Researcher: A phenylalanine on a strand sits amid this site on a Cupriavidus tail fiber assembly protein. The binder is a nanobody, numbered sequentially rather than by an antibody scheme.

Target: MKYDDVKEPIYGSEDGTVIFCRVKFDGMSDYVPFGAAAHDCTEHGRRIHAELMDGKYGPIASYAEHLASRQDEYDGLARAQRDTFLRESDWVMLRSIETGRPVPAEWLAYRQALRDAPTQPGWPMSVVWPVSPGVQTTMPGADL

Starting nanobody: EVQLVESGGGLVQAGGSLRLSCVASGIIDDIDAMAWYRQPPGNERDWVATILRDWLYYADSVKGRFTVSRDNAKNTLYLQMNSLEPEDTATYYCWDQDRQIWGQGTLVTVSS

Structure prediction before any mutation:
């Protein structure tokens, strides 16, 4: 596969065996993320890796810099996903208001686990999302 | 030989959600680098999202709305698409970087 340019090289692994970059391939509208390694199964991947190690596209940012630069973006993406799950479960709160019935405990626990998600040890890089009670939609026709 | 099969496309109203799946079949040890692309009718194929090992990348047009993930035990790449807009209408393709293979695509139509 032919490419016009490579930019933004940064180590993608702690042991330095993988270098992430952005590549402008022929036939694509813009640069795309690419992982380069010496043992890439493609000739263009091996060539990109060799060019990166030779310094053709500038210095390769450290893995520590990589982790630091991605922290804020991953936090924002994780919060957006959490907010989507909260929004998708808002109907339970609205139903409680309209009917005067209490919110089921499982839904309260689910929504609290969502609000507490940023306290997880893996946040924001490796998030464990709580399982929605939504498969058991709740109240059969009597409530709807 | 590895083959990629996308599924989960369909018709959805604006503001809706869909989850796409891409299953790798054949002989495959690991899925280290995979991506989603989309081709709107009559247009070029555009990059959507990439997973490189544990790192996630998104096109600006989908950030905050789409989430890429994978399940290595099932050799499956996922694309969760939320808050869909008519401009998201396209055929969605899965791509494996290391093997340079494309799936057949799955059509997503977002109605206004």
């Amino acid at each position: 596969m032919k490419y016009d340019d490579v930019k933004e090289p940064i180590y993608g692994s702690e042991d330095g065996t993988v270098i992430f970059c952005r590549v402008k391939f022929d036939g694509m509208s813009d640069y795309v993320p690419f992982g380069a390694a010496a043992h890439d199964c493609t000739e263009h991947g091996r060539r990109i890796h060799a060019e990166l190690m030779d310094g053709k596209y500038g210095p390769i940012a450290s893995y520590a810099e990589h982790l630091a630069s991605r922290q804020d973006e991953y936090d924002g993406l994780a919060r957006a996903q959490r907010d989507t799950f909260l929004r998708e479960s808002d109907w339970v709160m609205l139903r409680s208001i309209e009917t005067g019935r209490p919110v089921p405990a499982e839904w309260l626990a689910y929504r609290q686990a969502l609000r507490d998600a940023p306290t997880q040890p893996g946040w924001p890089m490796s998030v464990v999302w709580p399982v929605s009670p939504g498969v058991q939609t709740t109240m059969p026709g009597a409530d709807l | 030989e590895v083959q990629l099969v996308e599924s989960g496309g369909g018709l959805v109203q604006a503001g809706g959600s869909l989850r796409l799946s891409c299953v790798a079949s054949g002989i495959i040890d690991d899925i280290d680098a995979m991506a989603w692309y989309r081709q709107p009718p009559g247009n070029e194929r555009d990059w959507v999202a990439t997973i490189l090992r544990d790192w996630l990348y998104y096109a600006d047009s989908v950030k905050g709305r789409f989430t890429v993930s994978r399940d290595n035990a099932k050799n499956t790449l996922y694309l969760q698409m939320n808050s869909l807009e008519p401009e998201d209408t396209a055929t969605y393709y899965c791509w494996d970087q290391d093997r340079q293979i494309w799936g057949q695509g799955t059509l997503v139509t977002v109605s206004s």

How do they meet?

Modeller: Every structure and outcome here is computed, not measured. The binder's CDR2 covers that phenylalanine, Phe20, along with target Pro33 and a neighbouring helix. CDR3 reaches target Phe34 and His44, and the framework adds further contacts.

Researcher: What does glutamine in place of Ala33 do in CDR1?

Modeller: It is expected to enhance affinity and is carried forward. Alanine has no steady partner, whereas the longer, polar glutamine packs against target Gly35 and hydrogen-bonds to its backbone, taking over that role from binder Gln97.

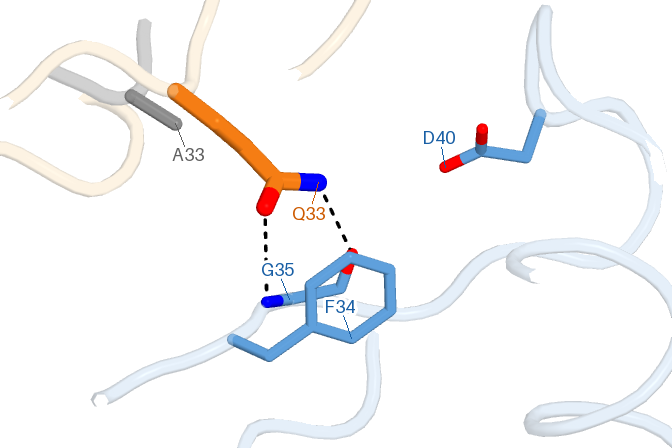
Glutamine (orange) in place of Ala33 (gray), with target Phe34, Gly35 and Asp40 (blue). Dashes in these pictures mark polar contacts in a single prediction; the discussion ignores those that don't recur across predictions.

Researcher: And lysine in place of Leu52 with phenylalanine in place of Arg53, in CDR2?

Modeller: The pair is expected to reduce affinity sharply. Leu52 normally lies against target Phe20, Pro33 and Phe34, while Arg53 only grazes the target. A charge probably suits that greasy patch poorly, but the variant cannot be placed reliably, and neither mutation is isolated.

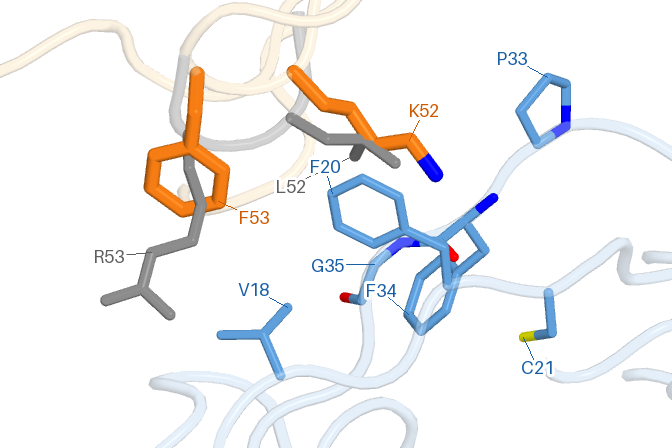
Lysine and phenylalanine in place of Leu52 and Arg53, with target Val18, Phe20 and Pro33.

Researcher: What about just serine in place of Leu52?

Modeller: That is expected to reduce affinity greatly. Serine keeps target Phe20 but loses Pro33 and Phe34. Hydrogen bonds gained elsewhere apparently cannot repay the lost nonpolar packing.

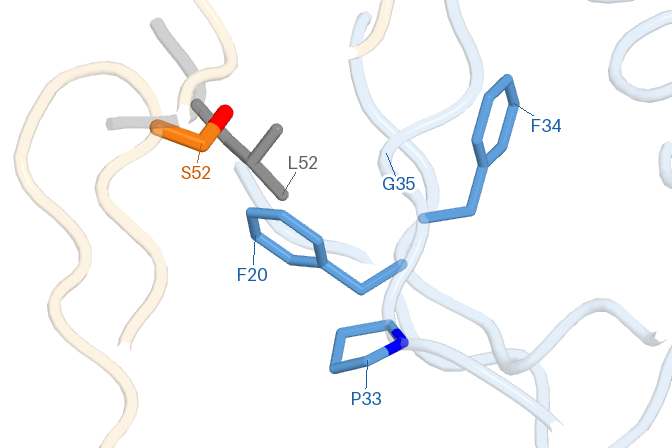
Serine in place of Leu52, with target Phe20, Pro33 and Phe34.

Researcher: Lysine in place of Tyr58, further along CDR2?

Modeller: This variant is expected to reduce affinity. Tyrosine rests on Leu77 in the target's helix, and lysine finds no lasting contact. A broad ring probably covers leucine better than a flexible, charged chain does.

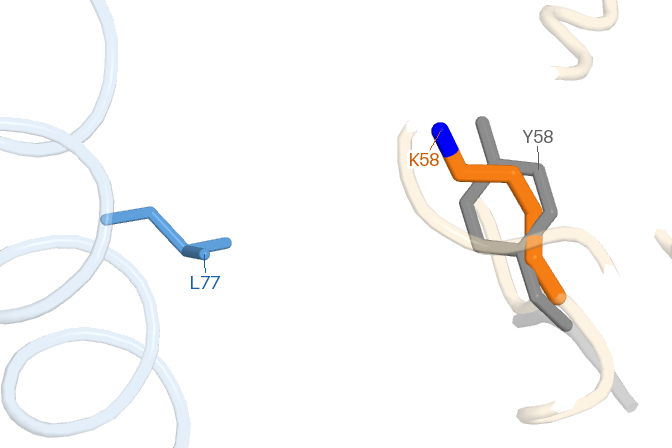
Lysine in place of Tyr58, with target Leu77.

Researcher: How about lysine in place of Gln33, isoleucine in place of Tyr57 and valine in place of Tyr58?

Modeller: Predicted affinity is about the same, so they are not kept. Lys33 trades the bond to target Gly35 for a salt bridge with Asp40. Ile57 holds target Pro33 but loses His66 and Arg70, and Val58 scarcely reaches target Leu77. Gains may offset the looser hold on the helix.

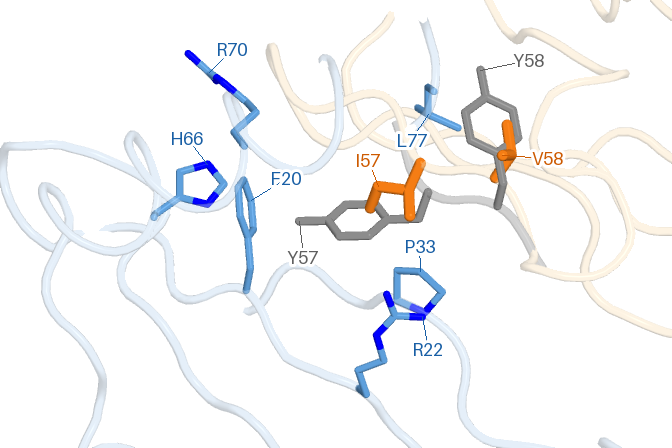
Isoleucine and valine in place of Tyr57 and Tyr58, with target Pro33, His66, Arg70 and Leu77.

Researcher: Glutamate in place of Leu52, with leucine in place of Tyr58?

Modeller: Together they are expected to reduce affinity severely. No dependable arrangement emerges, so I can only infer that a carboxylate is costly against target Phe20, Pro33 and Phe34. Removing the ring from target Leu77 may contribute.

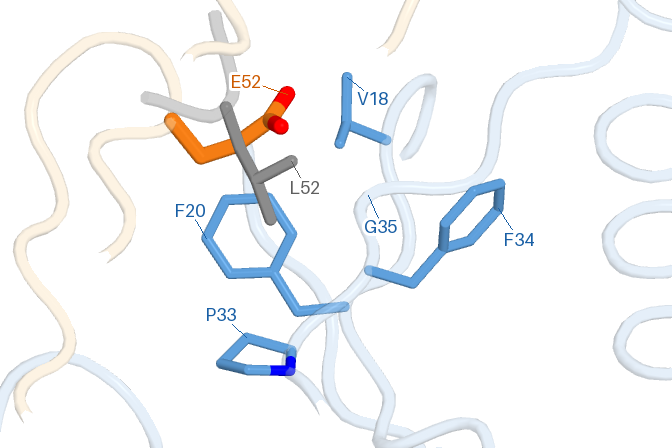
Glutamate in place of Leu52, with target Phe20, Pro33 and Phe34.

Researcher: What of leucine in place of Ile31, isoleucine in place of Leu56 and methionine in place of Gln97, one in each CDR?

Modeller: Expected affinity hardly moves, so the best design so far still carries only the Gln33 mutation. Position 31 has no stable contact either way, and position 56 bonds to target Arg70 through its backbone, which isoleucine preserves. Met97 stays against target Phe34 but loses glutamine's hydrogen bond to His44.

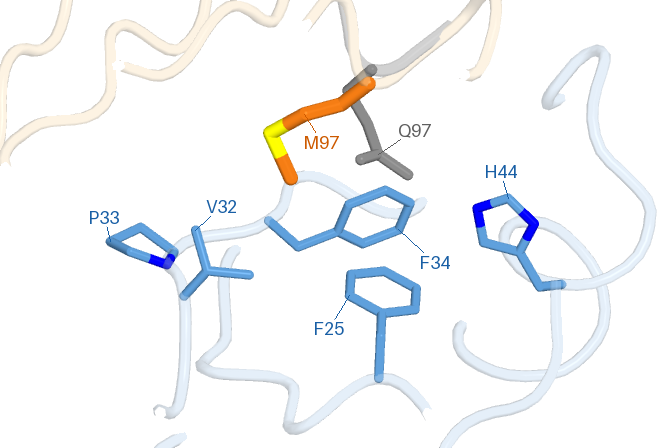
Methionine in place of Gln97, with target Phe34 and His44.

Researcher: Phenylalanine in place of Tyr57, plus glutamate in place of Gln97?

Modeller: This pair is expected to enhance affinity, and both join the best design so far. Without its hydroxyl, the ring gives up target His66 and Arg70, keeps Pro33 and gains Phe20, plausibly a better nonpolar fit. Glu97 retains glutamine's contacts with target Phe34 and His44. This variant alone cannot divide the credit.

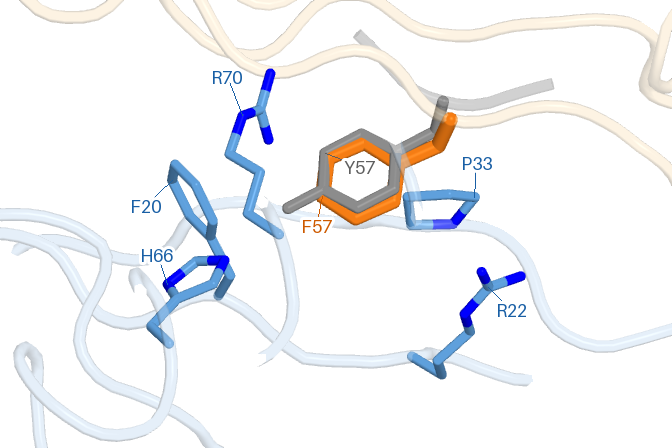
Phenylalanine in place of Tyr57, with target Phe20, Pro33, His66 and Arg70.

Researcher: And glutamate in place of Asp54 in CDR2, with histidine in place of Gln100 in CDR3?

Modeller: They are expected to reduce affinity. Neither acid at position 54 engages the target steadily, while histidine exchanges glutamine's contact with target Thr42 for Met1 and His44. These contacts do not explain the decline.

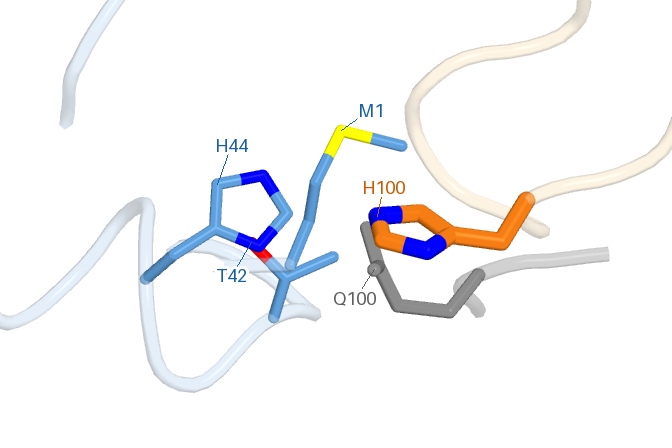
Histidine in place of Gln100, with target Met1, Thr42 and His44.

Researcher: What happens with proline in place of Leu56?

Modeller: Affinity is expected to stay level, and leucine remains. In this background either residue packs against target Tyr74 and bonds to it through the backbone, which may explain the tolerance.

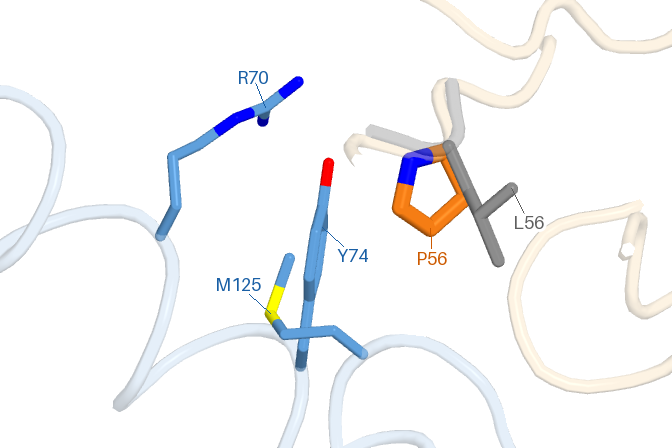
Proline in place of Leu56, with target Arg70, Tyr74 and Met125.

Researcher: Alanine in place of Asp98, in CDR3?

Modeller: No real change in affinity is predicted, so aspartate stays. It only brushes target Cys41 and Thr42, and alanine settles against Cys41, apparently too small a gain to matter.

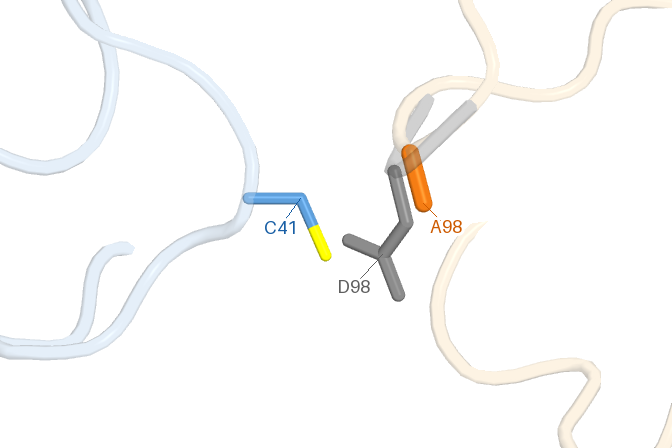
Alanine in place of Asp98, with target Cys41.

Researcher: Suppose we combine serine in place of Leu52, tyrosine in place of Arg53 and proline in place of Leu56?

Modeller: The combination is expected to enhance affinity, and all three are carried forward. Serine surrenders most of leucine's packing, but Tyr53 covers target Val18, Phe20 and Gly35, where arginine made only glancing contact. Pro56 keeps target Tyr74, and binder Trp55 gains a hydrogen bond to the backbone of target Gly12. Since serine alone fares badly in an earlier background and proline alone is neutral, tyrosine may be compensating, perhaps using room that serine frees. No variant tests it alone.

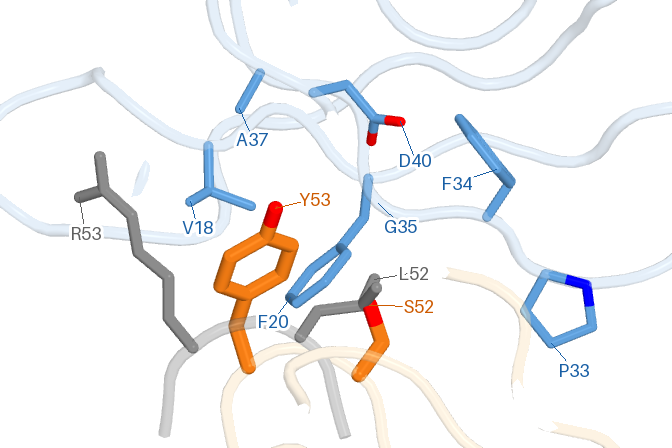
Serine and tyrosine in place of Leu52 and Arg53, with target Val18, Phe20 and Gly35.

Researcher: Glutamate in place of Tyr53, arginine in place of Asp54 and arginine in place of Phe57?

Modeller: That set is expected to reduce affinity drastically, and its binding geometry is uncertain. Both rings on target Phe20 become charged side chains, probably poor partners for a nonpolar surface. Asp54 merely skims target Met125, and its mutation's share is unknown.

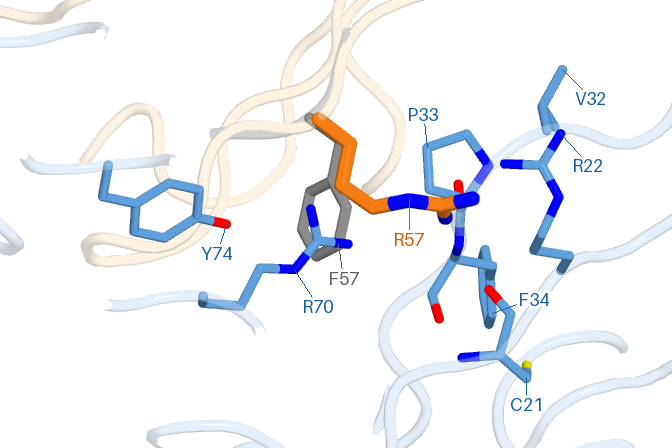
Arginine in place of Phe57, laid onto the earlier design's pose, with target Arg22, Pro33 and Arg70.

Researcher: How about alanine in place of Tyr53, glycine in place of Pro56 and leucine in place of Phe57?

Modeller: These too are expected to reduce affinity greatly, leaving no trustworthy model of the complex. Smaller side chains presumably cover less of target Val18, Phe20 and Pro33, and glycine may loosen the loop beside target Tyr74.

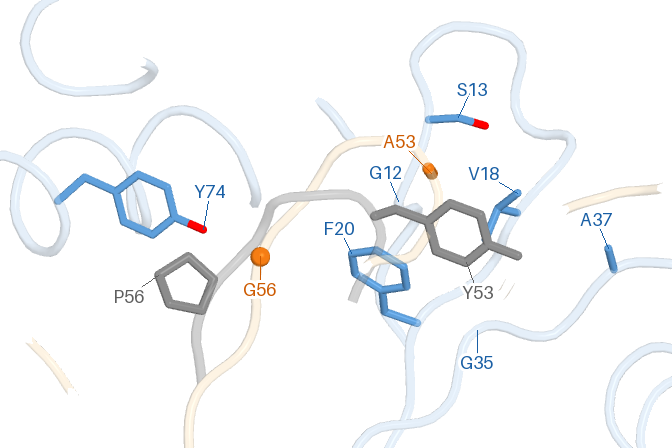
Alanine and glycine in place of Tyr53 and Pro56, with target Val18, Phe20 and Tyr74.

Researcher: And tyrosine in place of Phe57?

Modeller: Restoring the hydroxyl is expected to reduce affinity. Both rings contact target Phe20, Pro33 and Arg70, although target Leu77 now meets binder Lys63 instead of Tyr58. The local contacts offer no clear cause, but this single mutation supports phenylalanine here.

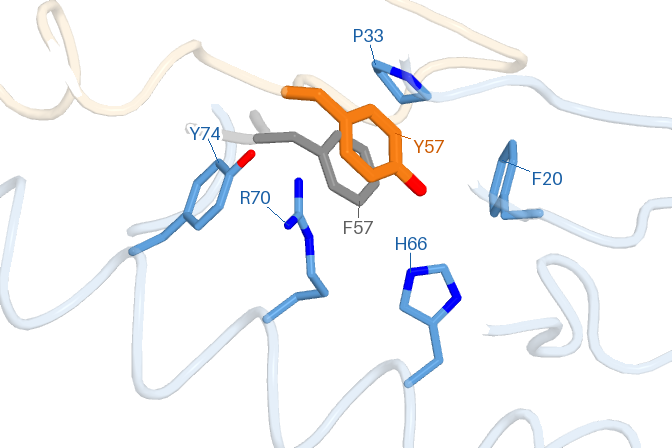
Tyrosine in place of Phe57, with target Phe20, Pro33 and Arg70.

Researcher: Which design is best overall?

Modeller: The one carrying Gln33, Ser52, Tyr53, Pro56, Phe57 and Glu97, which together are expected to enhance affinity greatly over the start, with a confidently modelled interface.

Its sequence: EVQLVESGGGLVQAGGSLRLSCVASGIIDDIDQMAWYRQPPGNERDWVATISYDWPFYADSVKGRFTVSRDNAKNTLYLQMNSLEPEDTATYYCWDEDRQIWGQGTLVTVSS

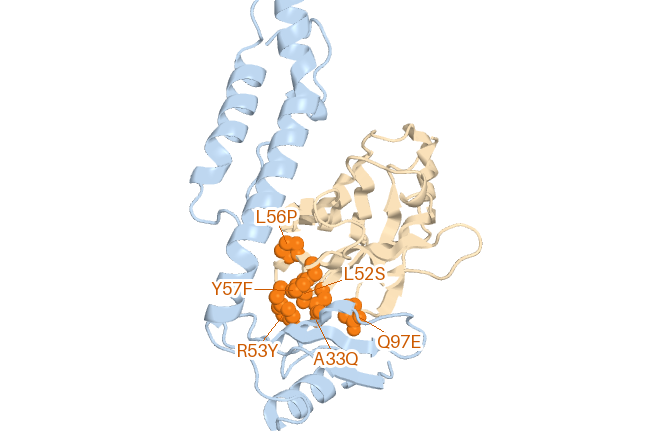
The final complex, with the target pale blue, the binder pale orange and the changed side chains as orange spheres.

Researcher: What does this target want from a binder?

Modeller: The predictions favor nonpolar cover over target Val18, Phe20 and Pro33, supplied best here by binder Phe57 and by Tyr53 beside a small Ser52. Along the target's helix, they favor keeping binder Tyr58 on Leu77. Binder Trp55 also packs broadly there, and Lys63 pairs with target Glu73, though neither is ever varied. Binder position 33 suits a polar side chain long enough to reach the backbone of target Gly35, while positions 56 and 98 tolerate some change.

They argue against charge at binder position 52, shrinking it without other cover, or adding a hydroxyl to Phe57. They also disfavor combinations that replace the rings at 53 and 57 with charged or smaller side chains.